How does a binder grip a surface where greasy and charged side chains sit side by side? On our target, a bacterial NIPSNAP domain-containing protein, helix and strand present aromatic rings among glutamates and arginines, and burying a charge without a partner is costly.

Here is the target: MRQPAPFFLVRAAPRDAVREEFLRWVRTVHLRDVRRIPGIAAIRWGVTPGGTMLALYQFEDAETVRSALESPQAAYARGTWERWIPHLEEFQVELFAAVEVSPAELSSN

And here is our starting nanobody: ELQLVESGGGLVQAGGSLTVSCAASGRTSDLPYTGWSRQAPGKERELVAGIIGLGITYYADSVKGRFTISRDNAKNTLYLQMNSLKPEDTAMYYCAATTSSIIRRFSVESFDYWGQGTQVTVSG

Predicted structure:
């Protein structure tokens, strides 16, 4: 089984009063800034009906995770969260080790 | 067990500067959220500044631009640099932390561990 590189989870639930503005910022500013971070291979994200965003930032490989997170681009992206922090009901940021299960491994003999 | 000990408080004139420190011991490697709060006489404890995850910072409006939170992971020490101090900043300053990876509302209620506090008094 191949071990995929780690991914980074960001989950944020805005207060109702700022929901539309926050989600617009996510779509038009935040995710653009994340794409500029060296070592990010892919971004998957979505929004619940209640307005909670969840994003997964896939790294290219495990060896570049620290340099990516310490990059100027990552520092810039982190800084742009400060205006939103007081307006969030919930916030979560975590690094995950990922394990891929192939379609062949899901089949029994 | 996580223990937090503040130091560096004191008396300072209005317009002056002061740095308070918080030494963490015990479990220190997994602190997703750390911060400083304060309590003035007759008031409720309020969150002043916080560091979340990989270095996202938060400041209360009353201190933004004047206070700077920082963390030295090698020394397990959290700092609050306070500049342009006002008499209204007079309070007991408490270091705080949580081990929870999910932060609900950025308030004093998010924290599970507290120090005993260090007094900052701003005269004039």
């Amino acid at each position: 089984m191949r071990q995929p590189a780690p991914f980074f989870l960001v989950r944020a639930a805005p207060r109702d009063a700022v929901r539309e503005e926050f989600l617009r910022w996510v779509r038009t500013v935040h995710l653009r800034d994340v794409r500029r971070i060296p070592g990010i291979a892919a971004i998957r994200w979505g929004v619940t009906p209640g307005g909670t965003m969840l994003a997964l930032y896939q790294f290219e490989d495990a060896e570049t995770v620290r340099s990516a997170l310490e990059s100027p681009q990552a520092a810039y992206a982190r800084g742009t969260w400060e205006r939103w922090i007081p307006h969030l009901e919930e916030f979560q940021v975590e690094l995950f080790a990922a394990v891929e299960v192939s379609p062949a491994e899901l089949s029994s003999n | 067990e996580l223990q937090l000990v503040e130091s560096g408080g004191g008396l300072v004139q209005a317009g002056g500067s002061l740095t308070v420190s918080c030494a963490a011991s015990g479990r220190t490697s997994d602190l997703p959220y750390t911060g400083w709060s304060r309590q003035a006489p007759g008031k409720e404890r309020e969150l002043v500044a916080g560091i979340i995850g990989l270095g996202i910072t938060y400041y209360a409006d009353s201190v933004k631009g004047r206070f700077t939170i920082s963390r030295d992971n090698a020394k397990n020490t959290l700092y609050l640099q306070m500049n342009s101090l006002k008499p209204e900043d007079t309070a007991m300053y408490y270091c705080a932390a949580t081990t929870s990876s999910i932060i609900r509302r950025f308030s004093v209620e998010s924290f599970d561990y507290w120090g005993q506090g260090t007094q900052v008094t701003v005269s004039g």

Nothing here is measured in a lab; every structure and effect is a computed prediction. Numbering runs sequentially along each chain, and substitutions are always in the binder.

### Candidate 1: positions 56 and 57

We begin in CDR2, with valine in place of Ile56 and serine in place of Thr57. Ile56 rests against target Arg78, Trp81, Ile85 and Phe91, while Thr57 grazes target Glu82. The model suggests that the pair lowers affinity. Val56 no longer reaches Phe91, a plausible cause, though serine may contribute.

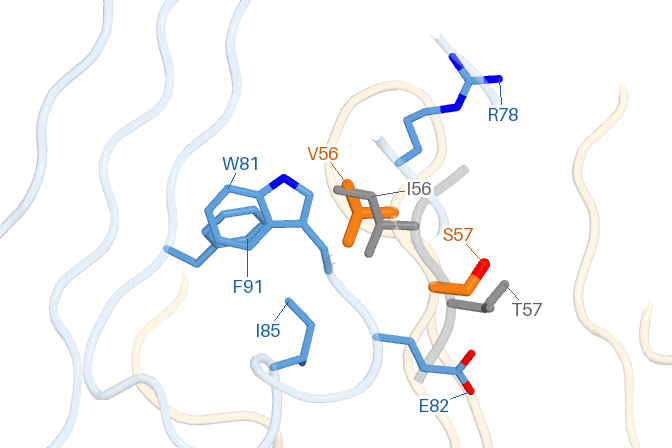
Valine and serine in place of Ile56 and Thr57 near target Trp81, Glu82 and Phe91, with old side chains gray, new ones orange and target residues blue. In every panel, a dashed line is a polar contact in that particular model; the description keeps to bonds found in a majority of the models.

### Candidate 2: positions 52, 58, 99 and 106

Next come methionine in place of Ile52, phenylalanine in place of Tyr58, serine in place of Thr99 and proline in place of Phe106. All but Thr99 gather around target Ile85. When these are introduced, the predicted complex is far weaker. No reliable pose emerges, so we cannot assign blame.

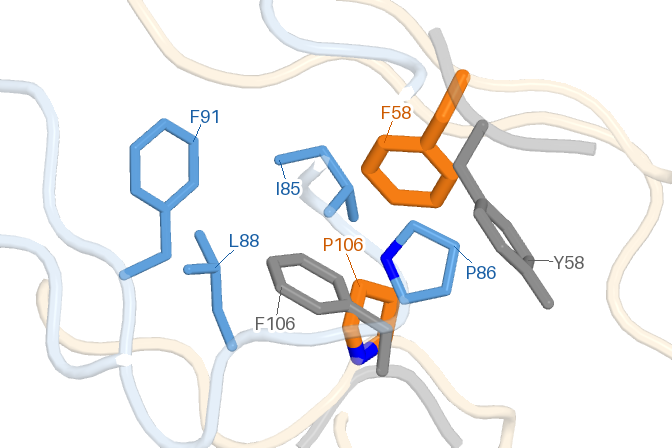
Proline and phenylalanine in place of Phe106 and Tyr58, near target Ile85 and Pro86.

### Candidate 3: position 105

Now consider serine in place of Arg105, which holds target Glu89 through a salt bridge and a backbone hydrogen bond. In simulations, this variant binds far less favorably than the parent sequence. Its placement becomes uncertain, suggesting that arginine helps anchor CDR3.

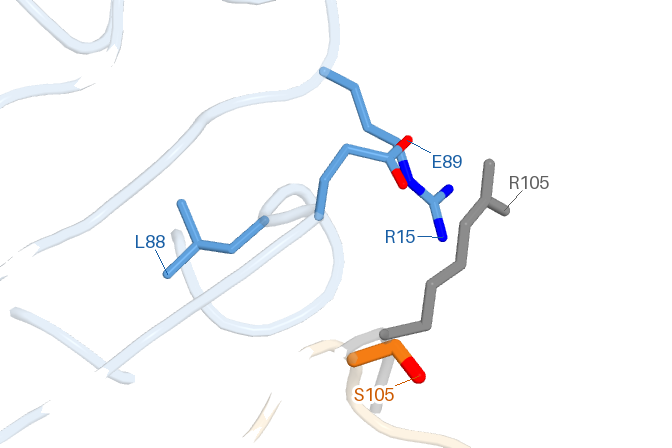
Serine in place of Arg105, overlaid on the parent pose near target Arg15 and Glu89.

### Candidate 4: position 56

We try phenylalanine in place of Ile56, the neighbor of target Trp81 and Phe91. With it, the modelled complex seems more tightly bound. The ring trades target Ile85 for Phe8 and Val93, probably filling the space between helix and strands more completely. This becomes the parent sequence.

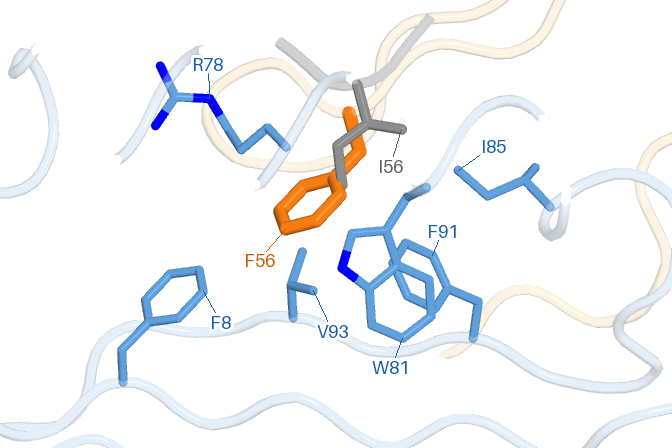
Phenylalanine in place of Ile56, among target Phe8, Trp81, Phe91 and Val93.

### Candidate 5: positions 56, 59, 102 and 105

Here we have tryptophan in place of Phe56, asparagine in place of Tyr59, phenylalanine in place of Ile102 and tyrosine in place of Arg105. Their target partners include Trp81, Glu82, Gln92 and Glu89, respectively. The model suggests much lower affinity. Tryptophan keeps the ring's contacts, but Tyr105 cannot form the salt bridge, a likely contributor given candidate 3.

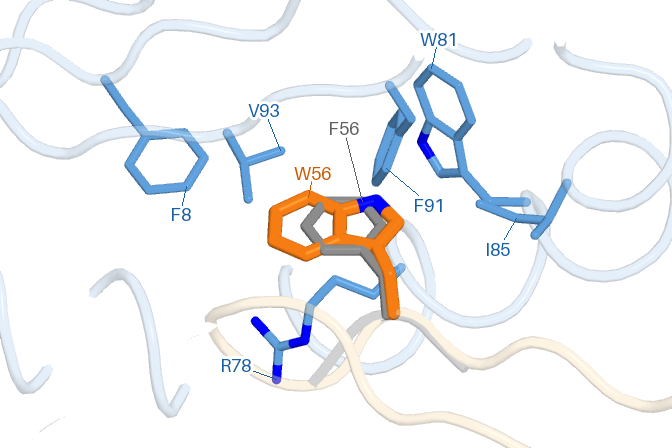
Tryptophan in place of Phe56, among target Phe8, Trp81 and Phe91.

### Candidate 6: positions 54 and 102

Take phenylalanine in place of Leu54, which touches target Phe8 and Leu69, and leucine in place of Ile102, which touches target Gln92. When both are introduced, the predicted complex is tighter. Phe54 adds target Val93, Glu94 and Leu95, plus a backbone hydrogen bond to Arg78. Leu102 stays against Gln92, which gains a hydrogen bond with binder Ser101. The broader ring may explain the gain, but is not tested alone. We carry both forward.

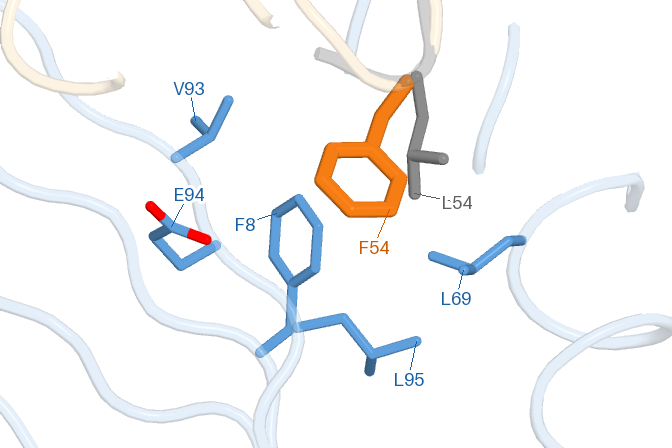
Phenylalanine in place of Leu54, near target Phe8, Val93 and Leu95.

### Candidate 7: position 58

What about methionine in place of Tyr58, which lies on target Ile85 and Pro86? In simulations, this variant binds about as favorably as the parent sequence. Methionine keeps only Ile85, which may be enough. We retain tyrosine.

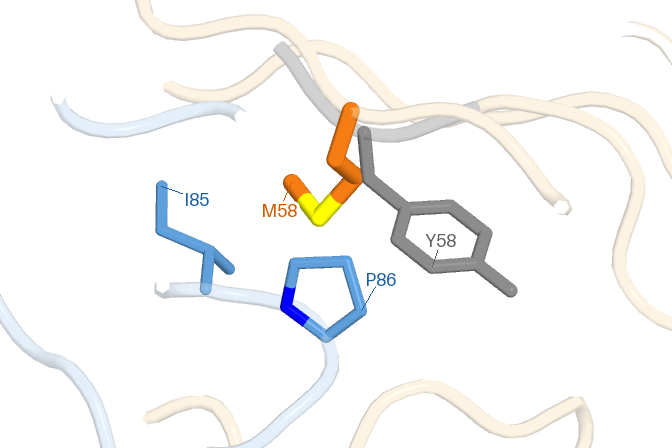
Methionine in place of Tyr58, beside target Ile85 and Pro86.

### Candidate 8: positions 58, 59, 103 and 106

We put proline in place of Tyr58, glutamate in place of Tyr59, threonine in place of Ile103 and tyrosine in place of Phe106. The aromatics cover target Glu82, Ile85, Pro86 and Phe91, and Ile103 pairs with the backbone of Phe91. With these substitutions, the modelled complex seems far looser. That pairing disappears, along with hydrogen bonds from binder Thr57 and Ser101, so both loops may have shifted.

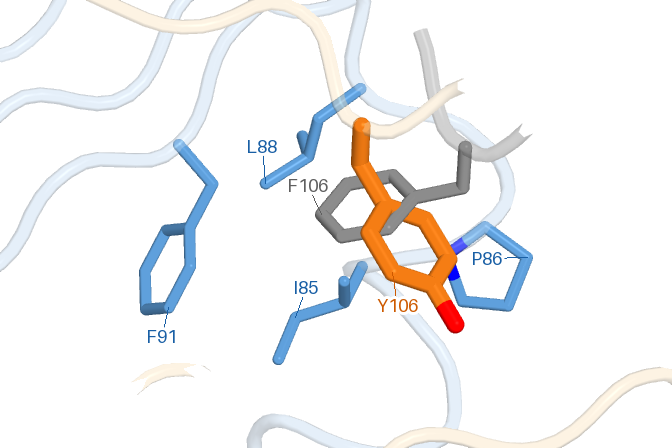
Tyrosine in place of Phe106, near target Ile85, Pro86 and Phe91.

### Candidate 9: position 106

Now we isolate proline in place of Phe106, whose ring meets target Ile85 and Phe91. The model suggests that this leaves affinity lower than before. Proline keeps Ile85 but misses Phe91, apparently a cost in this setting.

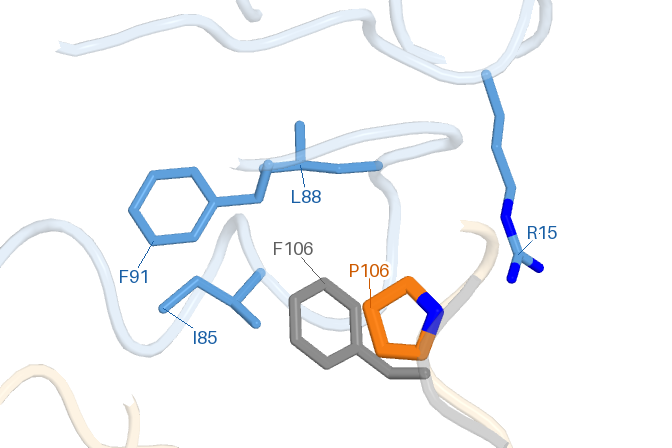
Proline in place of Phe106, near target Ile85 and Phe91.

### Candidate 10: positions 33, 53, 58 and 106

This candidate combines isoleucine in place of Tyr33, glutamate in place of Gly53, phenylalanine in place of Tyr58 and proline in place of Phe106. The first two positions make little or no contact; the others touch target Ile85. When all four are introduced, the predicted complex is tighter, giving a new parent sequence.

Binder Ile103 now leans on target Phe91, perhaps making up for the missing ring, and binder Arg105 meets target Arg15. Yet Glu53 sits near a like charge, target Glu94, so the contacts explain only so much. Notice that a substitution that hurts alone can belong to a favorable combination.

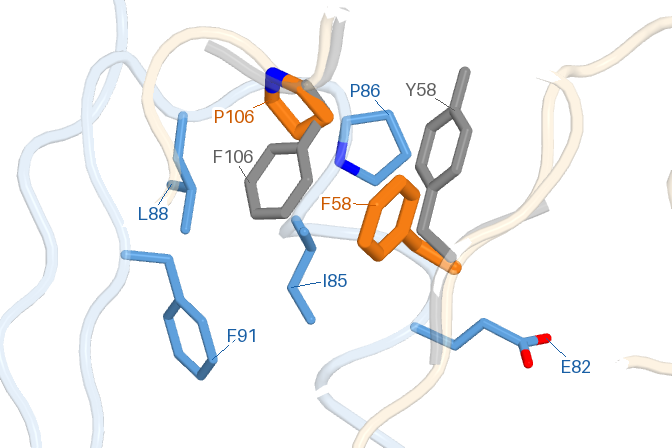
Proline and phenylalanine in place of Phe106 and Tyr58, near target Ile85, Pro86 and Phe91.

### Candidate 11: positions 52 and 103

Next are asparagine in place of Ile52 and leucine in place of Ile103. Both isoleucines touch target Phe91. In simulations, this variant binds far less favorably, with no dependable pose. A polar amide beside that greasy ring is a reasonable suspect, though unproven.

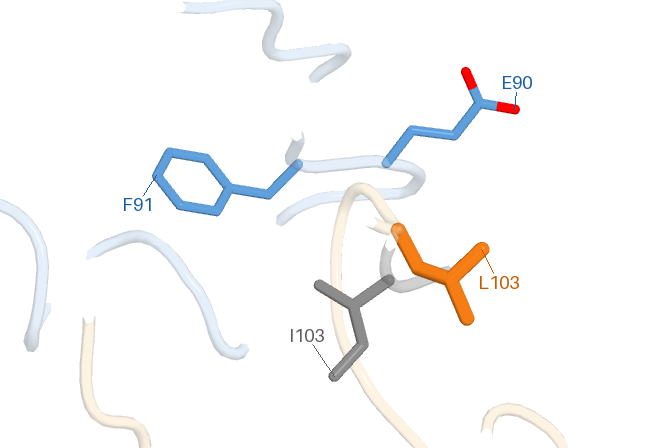
Leucine in place of Ile103, overlaid on the parent pose near target Glu90 and Phe91.

### Candidate 12: positions 52, 55, 56 and 57

We put leucine in place of Ile52, glutamate in place of Gly55, leucine in place of Phe56 and serine in place of Thr57. This stretch faces target Phe8, Arg78, Glu82 and Phe91, among others. With these substitutions, the modelled complex seems much more loosely bound. Leu56 loses Phe8 and Glu55 presses on Arg78, but most contacts survive. Losing the ring or glycine's flexibility may matter.

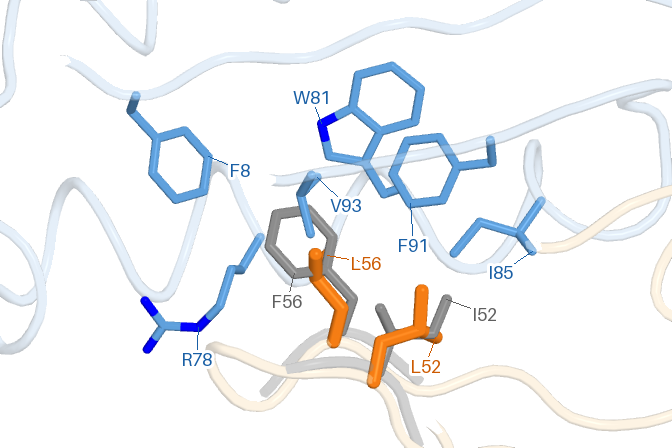
Leucines in place of Phe56 and Ile52, near target Phe8, Trp81 and Phe91.

### Candidate 13: positions 30, 32, 103 and 108

Consider serine in place of Asp30, lysine in place of Pro32, leucine in place of Ile103 and proline in place of Val108. Only Ile103 has a steady partner, target Phe91. The model suggests higher affinity, and we carry all four forward. Leu103 preserves the backbone bond, while Lys32 forms a salt bridge with target Glu94, possibly offsetting repulsion from binder Glu53.

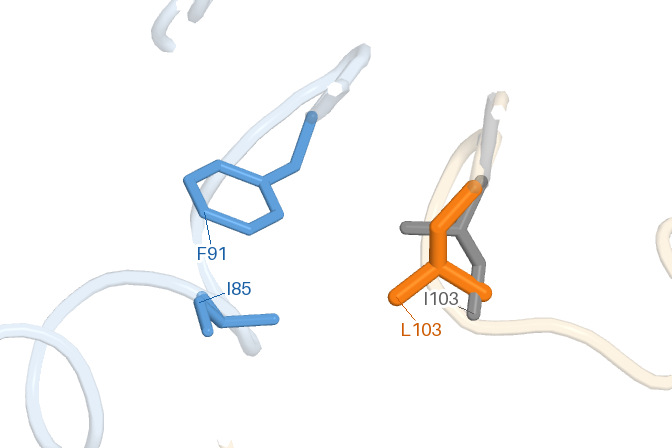
Leucine in place of Ile103, near target Ile85 and Phe91.

### Candidate 14: positions 59 and 106

We try leucine in place of Tyr59, which touches target Glu82, and threonine in place of Pro106, which touches target Ile85 and Pro86. When both are introduced, predicted binding is essentially no different. Threonine keeps those neighbors. Binder Thr57 loses a hydrogen bond and binder Arg105 gains one, perhaps an even trade. The parent sequence stays.

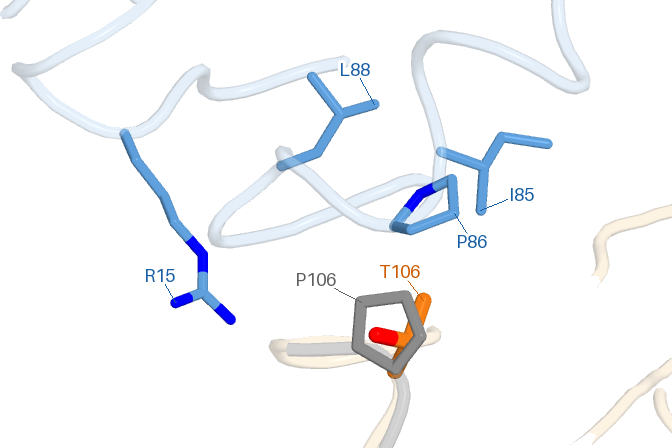
Threonine in place of Pro106, beside target Ile85 and Pro86.

### Candidate 15: positions 101 to 104

Now come asparagines in place of Ser101 and Leu102, tyrosine in place of Leu103 and glutamate in place of Arg104. This segment follows the target strand from Glu90 to Glu94, with Arg104 salt-bridged to Glu90. In simulations, the variant binds far less favorably. Glu104 now faces a like charge, and binder Lys32 loses its bridge too, so electrostatics probably contributes.

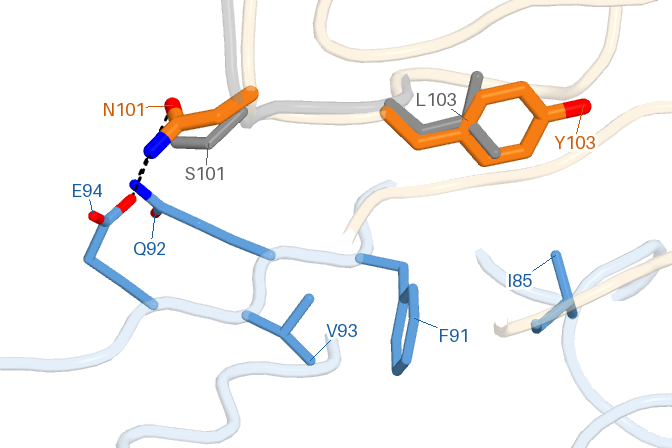
Asparagine and tyrosine in place of Ser101 and Leu103, near target Phe91, Gln92 and Glu94.

### Candidate 16: positions 59, 101, 102 and 106

Take arginine in place of Tyr59, histidines in place of Ser101 and Leu102, and valine in place of Pro106. Their target partners include Glu82, Glu94, Gln92 and Ile85, respectively. With these substitutions, the modelled complex seems more loosely bound. Arg59 gains a salt bridge to Glu82, but His102 makes only glancing contact, and binder Lys32 and Thr57 lose their polar bonds. Those losses may outweigh the gain.

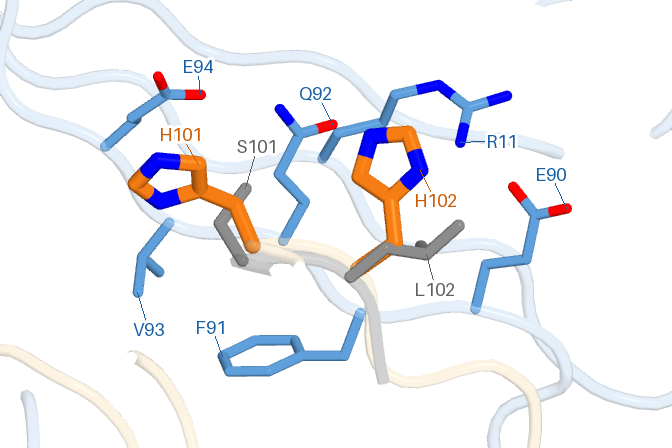
Histidines in place of Ser101 and Leu102, near target Glu90, Gln92 and Glu94.

### What this target wants

Our best design is candidate 13, predicted to bind far better than the start: ELQLVESGGGLVQAGGSLTVSCAASGRTSSLKITGWSRQAPGKERELVAGIIEFGFTFYADSVKGRFTISRDNAKNTLYLQMNSLKPEDTAMYYCAATTSSLLRRPSPESFDYWGQGTQVTVSG

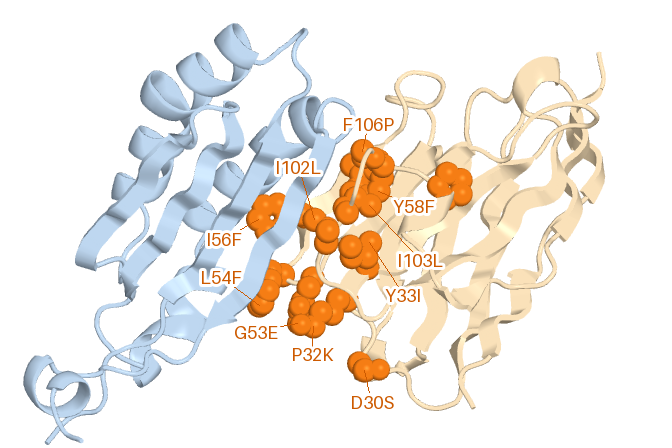
The final complex, with target pale blue, binder pale orange and side chains that differ from the start as orange spheres.

In CDR2, the predictions favor phenylalanine at binder position 56 and probably 54, covering target Phe8 and Val93. They appear to prefer isoleucine at 52 against target Phe91, while 58 accepts several largely nonpolar side chains.

In CDR3, they favor backbone pairing through binder positions 103 and 105, with a small hydrogen-bonding serine at 101 and an aliphatic residue at 102. Position 106 depends on its surroundings. Positive side chains suit the acidic strand: binder Arg105, Arg104 and, from CDR1, Lys32 meet target Glu89, Glu90 and Glu94, although only Arg105 is tested alone.

The predictions argue against removing that arginine and, with less certainty, against shrinking position 56, making 52 polar, reversing the charge at 104 or disturbing the backbone pairing.